Researcher: A tyrosine sits at the end of a helix in our target, an archaeal DUF211 domain-containing protein, and a nanobody is designed against that patch.

The target: MFIASYSKKHDVRHNVYIQRMVIDVLKPREVDIIEFSKALGSVDGINEVTTSVTEVDVKTETVKVTVKGSNIDFNIVMKVIEGYGAVIRSIDEVSVSK

The starting nanobody: EVQLVESGGGLVQAGGSLRLSCAASGSYTLSDFLRWYRQAPGKQRELVASILGASNIRYVDSVKGRFTISRDNAENTLYLQMNSLKPEDTAVYYCWDLPLYTGNAEYWGQGTQVTVSS

The predicted pose of the binder on its target:
Amino acid sequence: MFIASYSKKHDVRHNVYIQRMVIDVLKPREVDIIEFSKALGSVDGINEVTTSVTEVDVKTETVKVTVKGSNIDFNIVMKVIEGYGAVIRSIDEVSVSK
Amino acid sequence: EVQLVESGGGLVQAGGSLRLSCAASGSYTLSDFLRWYRQAPGKQRELVASILGASNIRYVDSVKGRFTISRDNAENTLYLQMNSLKPEDTAVYYCWDLPLYTGNAEYWGQGTQVTVSS
């Protein structure tokens, strides 16, 4: 189902912003990691992207994607990742602040 | 202000074909990140097909092999070719545009009705 987990309404406190996320992603091997990382870095509110390969398989790579910024919109991050055919396996870390 | 306008919907018998088009109002140029969504009555809007750049094309499993997303940069138009239509494809179809470099604004069309009769 398209963005069923994304479309949930949530009681977001005002003035609390995501500033860092660590996301475990299964990426197709044919997708260029540099291009993938640059696309994430193009998202408004993201200032830094680090993509680390943690496991390599025949068709895929497991990557740890760390995004840092002032106001990260996870819904947009998710759509970019999925646009490359990659799958989010888990969100391993979230840092929020005022 | 930016309006995406879908066209090409209609009533078709099962097994038939339709081609949907999506164009932008004014001088707006469709971005590299485009999608088709659909919403059947009483259901949540769901992704149908996605295109990101030249080569990153994805489909929901239920339409794979039957639908083809494409774009024509010269005509600034997004397309959805729908073949082998089934009654379960009946929905309002929406185009979607996310220009990554412009504040992450999502643009939605107002939709075009597709009705597939059995």

Modeller: That tyrosine is target Y84. Both chains are numbered sequentially, so nanobody positions follow no antibody scheme. Every structure and outcome here is a prediction, with no affinity measurement behind it.

Researcher: The first round is W96V/G103Y, both in the binder's CDR3. What happens?

Modeller: W96 rests against target K79, and G103 only grazes target D44. The pair comes out behind in the prediction, with no reliable placement on the target. Losing the broad ring or crowding the loop could each be responsible. We keep the starting design.

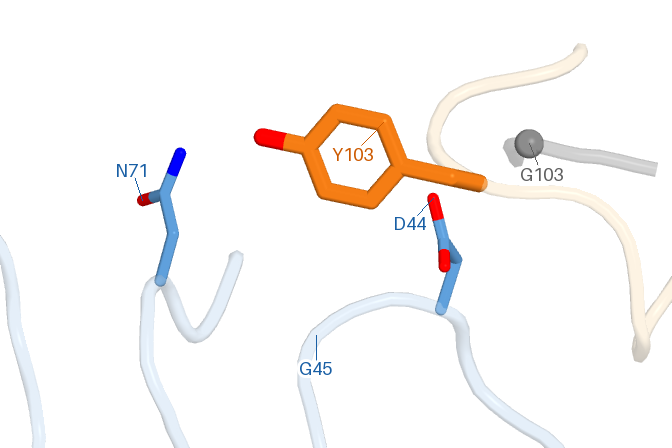
G103Y laid onto the earlier pose near target D44, G45 and N71, with the old side chain gray, the new one orange and target residues blue. Each close-up shows one of several predicted models, with close polar atoms joined by dashes; the description keeps to bonds found in a majority of the models.

Researcher: What about L98R, in the same loop?

Modeller: L98 lies against target I76. The modelled interaction gets weaker, and the complex is too uncertain to read. A charged side chain is probably a poor partner for isoleucine.

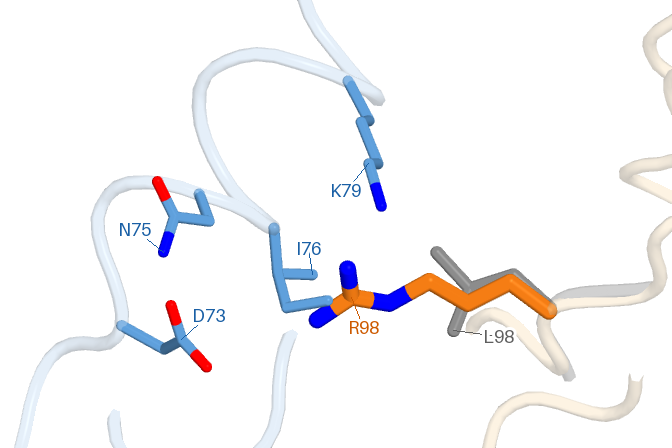
L98R laid onto the earlier pose, with target D73, N75, I76 and K79.

Researcher: And A54G, in CDR2?

Modeller: A54 has no lasting contact with the target. Computed binding goes down, and the variant has no dependable pose. The contacts don't explain this, though glycine may loosen the loop.

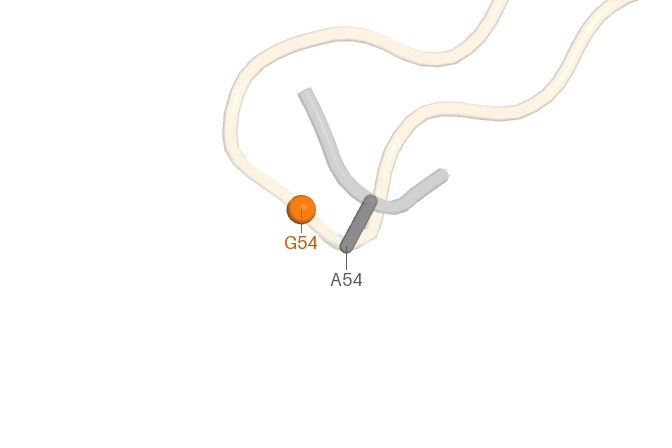
A54G, with no target residue close enough to draw.

Researcher: How does R35G, in CDR1, fare?

Modeller: R35 leans on target K79 and hydrogen-bonds to its backbone. The mutation comes out ahead in the prediction and becomes the running best. G35 itself stays clear of the target, but the nanobody repositions. Its F33 trades target K79, V80 and G83 for A39, its S50 hydrogen-bonds to the backbone of target G83, and its R58 reaches target P28. Removing a long cation beside a lysine may allow a better seating.

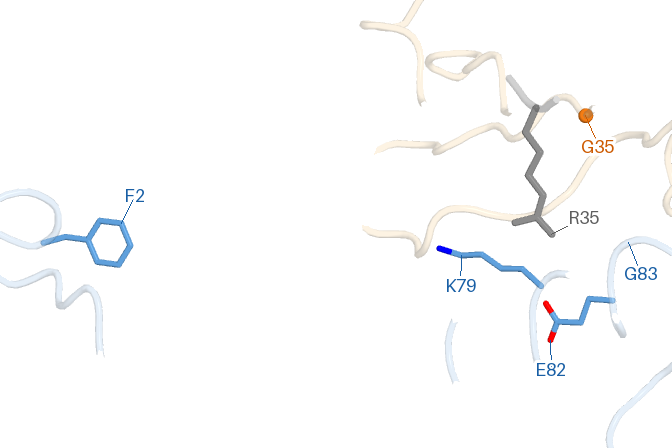
R35G, with target F2, K79, E82 and G83.

Researcher: With that carried forward, what does L100R do in CDR3?

Modeller: L100 nestles among target A39, S42 and V80. The modelled interaction gets much weaker, and no trustworthy pose emerges. That largely nonpolar spot probably cannot accommodate a long, charged side chain.

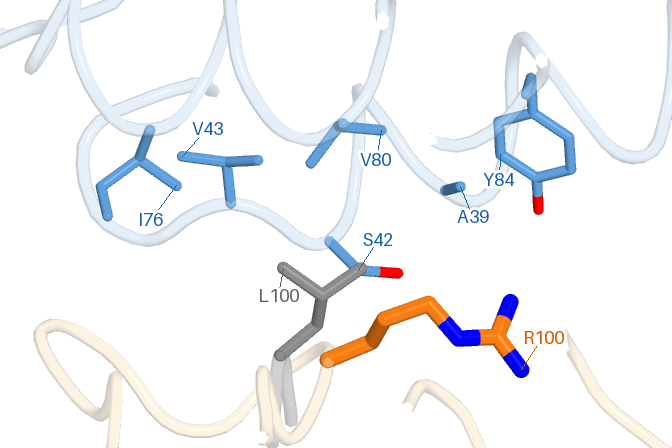
L100R laid onto the earlier pose, with target A39, S42, V43, I76, V80 and Y84.

Researcher: What about L52M, in CDR2?

Modeller: L52 touches target G83 and Y84. Computed binding goes up sharply, making this the running best. M52 keeps both contacts and adds target V80, while binder N56 gains a hydrogen bond to target E35 and binder F33 leaves A39. The longer, unbranched side chain seems to follow the helix surface more closely.

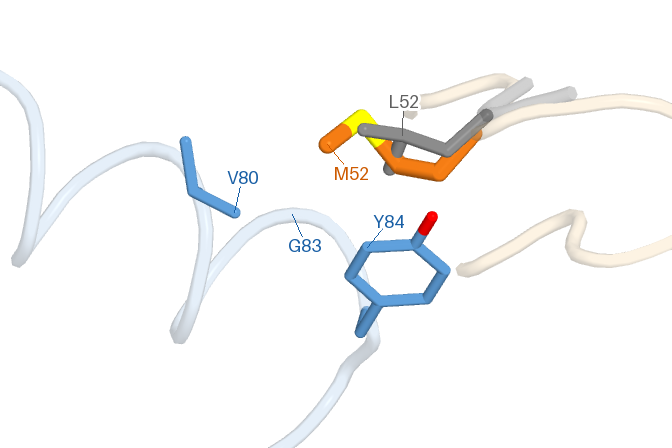
L52M, with target V80, G83 and Y84.

Researcher: And S31G, in CDR1?

Modeller: S31 makes no consistent target contact. The variant falls behind in the prediction. G31 makes none either, and binder F33 regains target A39, so the contacts offer no explanation.

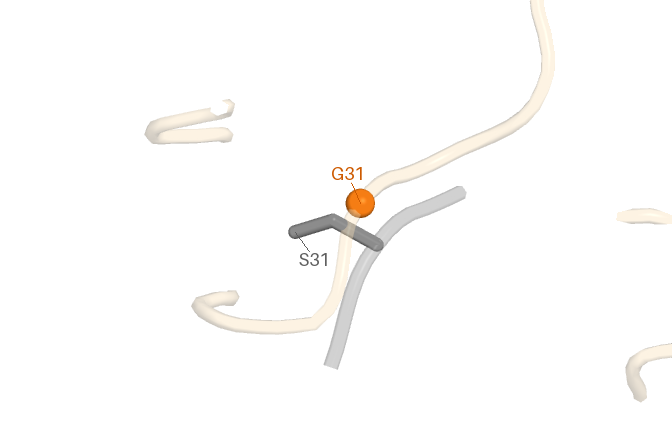
S31G, with no target residue near enough to show.

Researcher: What does L100A do?

Modeller: In the running best, L100 touches target A39, S42, V43 and V80. Computed binding goes down steeply. Alanine reaches only S42, although binder F33 picks up A39. A methyl group probably leaves too much of the space empty.

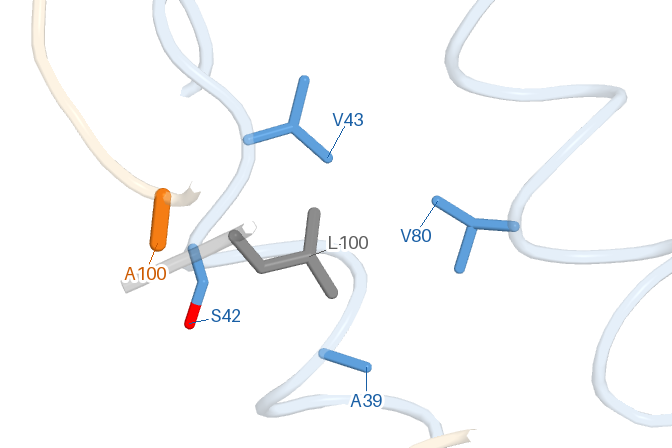
L100A, with target A39, S42, V43 and V80.

Researcher: How about E106H, in CDR3?

Modeller: E106 lies against target I76 and K79 and forms a salt bridge with the lysine. The mutation comes out far behind in the prediction, with no credible pose. Histidine lacks the negative charge, so losing that bridge is the likely cause.

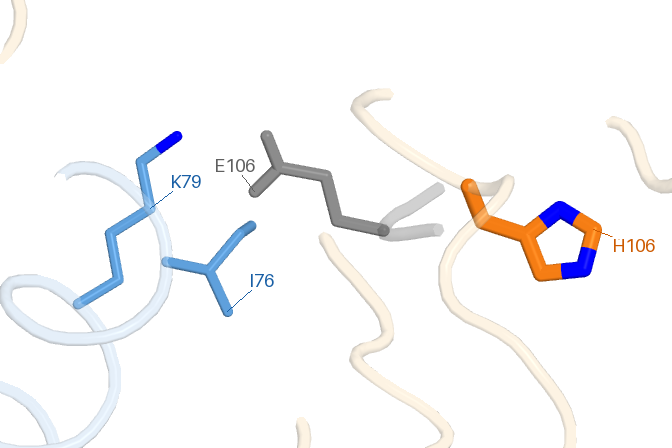
E106H laid onto the earlier pose, with target I76 and K79.

Researcher: And A54W?

Modeller: A54 now brushes target E35. Computed binding is essentially unchanged, so the running best stands. Tryptophan also just skims E35, suggesting that its bulk stays outside the interface.

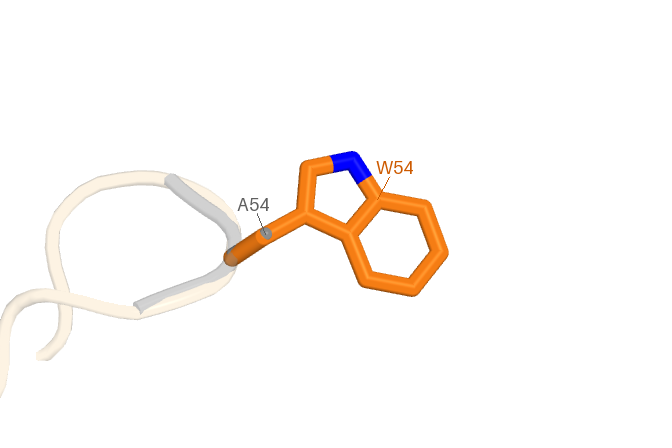
A54W, with no target residue within drawing range.

Researcher: What happens with F33I/N56Y, spanning CDR1 and CDR2?

Modeller: F33 grazes target Y84, while N56 sits against it and hydrogen-bonds to target E35. The modelled interaction gets weaker. Y56 touches target V31, E35 and Y84 and hydrogen-bonds to the D32 backbone, but the bond to E35 is gone. I33 stays off the target, and binder R58 loses target P28. The new contacts apparently don't repay the losses, and neither mutation can be blamed alone.

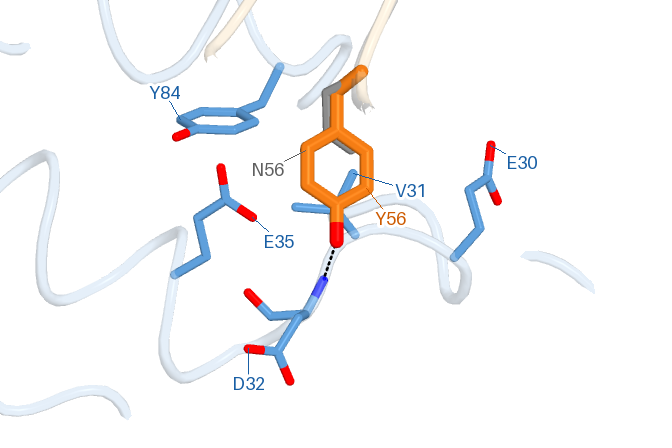
N56Y, with target E30, V31, D32, E35 and Y84.

Researcher: And M52H/G103R?

Modeller: M52 covers target V80, G83 and Y84, and G103 is only just in reach of target D44. Together the mutations come out behind in the prediction. R103 forms a salt bridge with D44, and H52 touches target A39 and hydrogen-bonds to Y84, but gives up V80 and G83. Binder F33 moves onto that helix, while binder S50, N56 and R58 each lose an interaction. Disturbing CDR2 may outweigh the new polar bonds, though the two effects can't be separated.

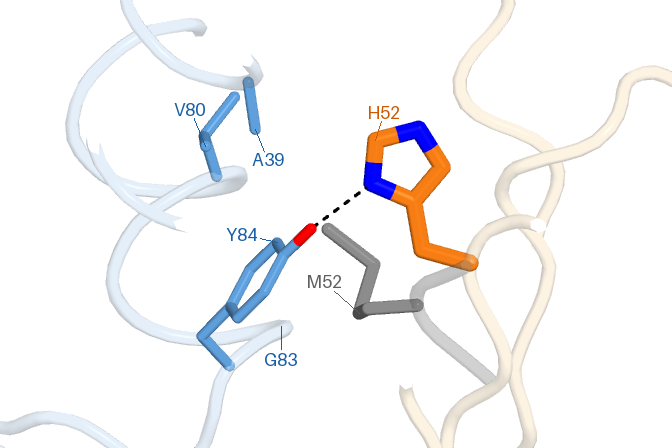
M52H, with target A39, V80, G83 and Y84.

Researcher: What about L100W?

Modeller: This again replaces the leucine touching target A39, S42, V43 and V80. The modelled interaction gets far weaker. Tryptophan keeps only A39 and S42, and the nanobody sits differently, with its M52 losing target V80 and its N56 losing the bond to target E35. Taken with arginine and alanine, this suggests a space fitted to a medium-sized nonpolar side chain.

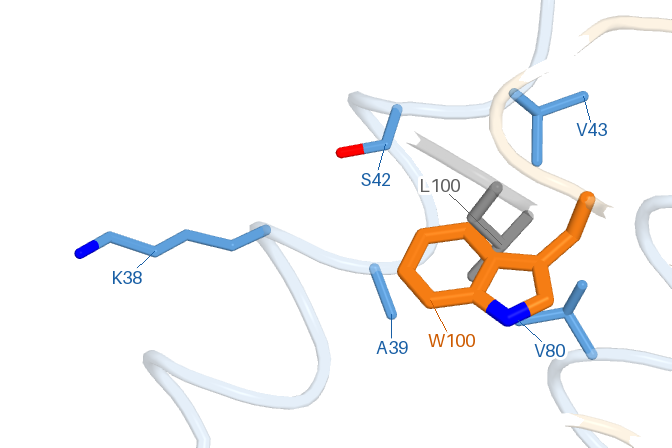
L100W, with target K38, A39, S42, V43 and V80.

Researcher: How does S55A, in CDR2, compare?

Modeller: S55 makes a glancing contact with target E35. The variant comes out about level in the prediction and isn't kept. Alanine drops that contact, so the hydroxyl probably contributes little.

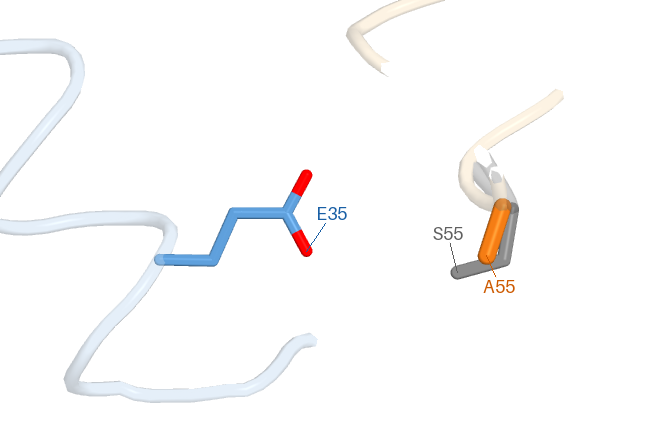
S55A, with target E35.

Researcher: What about A54G/R58N, both in CDR2?

Modeller: A54 skims target E35. R58 touches target P28, E30, Y84 and G85, with a salt bridge to E30 and a hydrogen bond to the Y84 backbone. Computed binding goes up, and the pair joins the running best. N58 keeps the backbone bond and the Y84 and G85 contacts, while G54 is clear of the target. Binder F33 regains target A39, and binder N56 loses its bond to E35. A compact amide may suit the helix end. A54G alone came out behind in the prediction, but on the starting design, so neither mutation can take the credit.

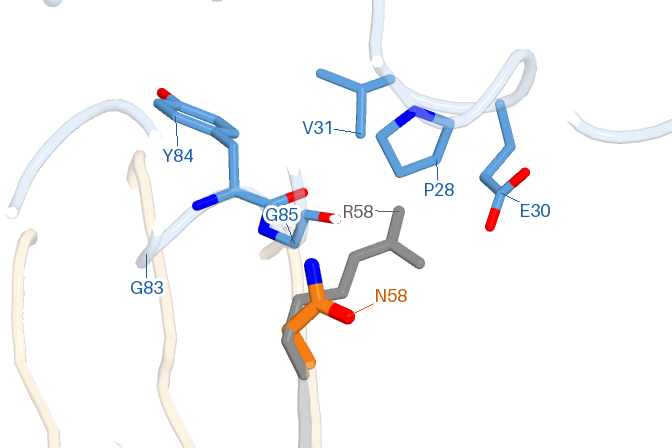
R58N, with target P28, E30, V31, G83, Y84 and G85.

Researcher: And S50R, in the same loop?

Modeller: S50 sits against target G83 and hydrogen-bonds to its backbone. Computed binding goes down heavily. Arginine preserves both interactions, but binder N58 loses target G85 and its bond to Y84, and binder W96 loses target K79. The extra bulk probably pushes these neighbours away.

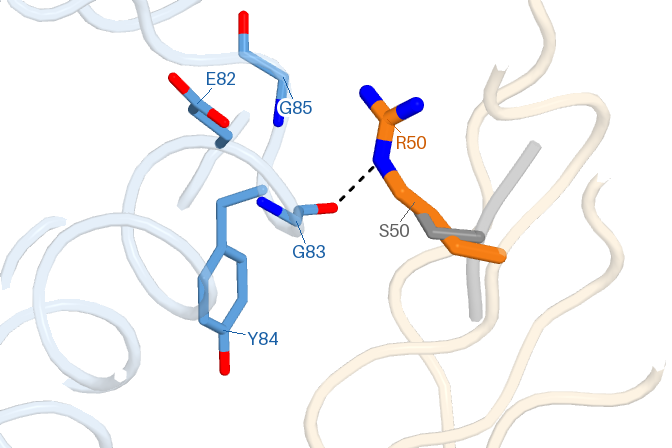
S50R, with target E82, G83, Y84 and G85.

Researcher: What does L98N do?

Modeller: L98 still rests on target I76. The modelled interaction gets weaker. Asparagine hardly reaches I76, and binder N58 loses its bond to the target Y84 backbone. As with arginine, a polar group seems a poor substitute for leucine here.

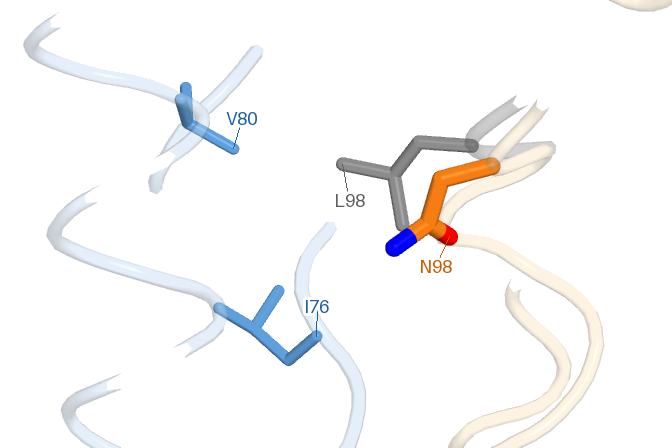
L98N, with target I76 and V80.

Researcher: Which design is best overall?

Modeller: The one carrying R35G/L52M/A54G/R58N. It comes out far ahead of the start in the prediction, with a confidently modelled interface.

Its sequence: EVQLVESGGGLVQAGGSLRLSCAASGSYTLSDFLGWYRQAPGKQRELVASIMGGSNINYVDSVKGRFTISRDNAENTLYLQMNSLKPEDTAVYYCWDLPLYTGNAEYWGQGTQVTVSS

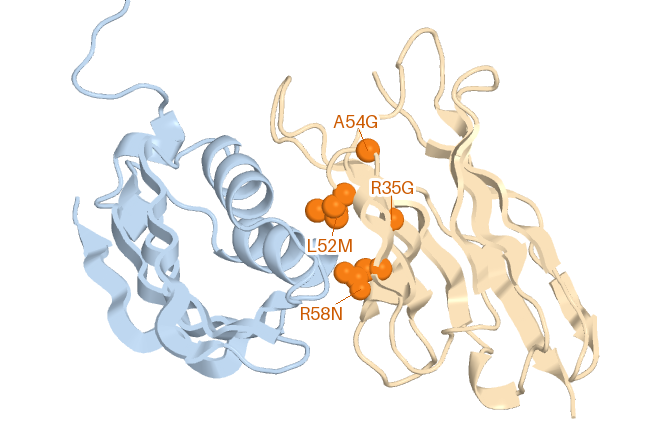
The final complex, with the target pale blue, the binder pale orange and side chains that differ from the start as orange spheres.

Researcher: So what does this target want from a binder?

Modeller: The predictions favor well-fitted nonpolar side chains against its helices: leucine at binder position 100 for target A39, S42 and V43, leucine at 98 for I76, and methionine at 52 across V80, G83 and Y84. Target K79 is best met by glutamate at binder 106, with W96 alongside and glycine rather than arginine at 35. At the helix end, the favored design uses compact polar residues, binder S50 and N58, to hydrogen-bond to the backbone of target G83 and Y84.

The predictions argue against shrinking, enlarging or charging binder L100, making L98 polar, putting arginine at 50, or losing the charge at 106. Binder positions 54 and 55 gain nothing from tryptophan and alanine respectively, and glycine at 31 or 54 can carry a predicted cost even away from the target.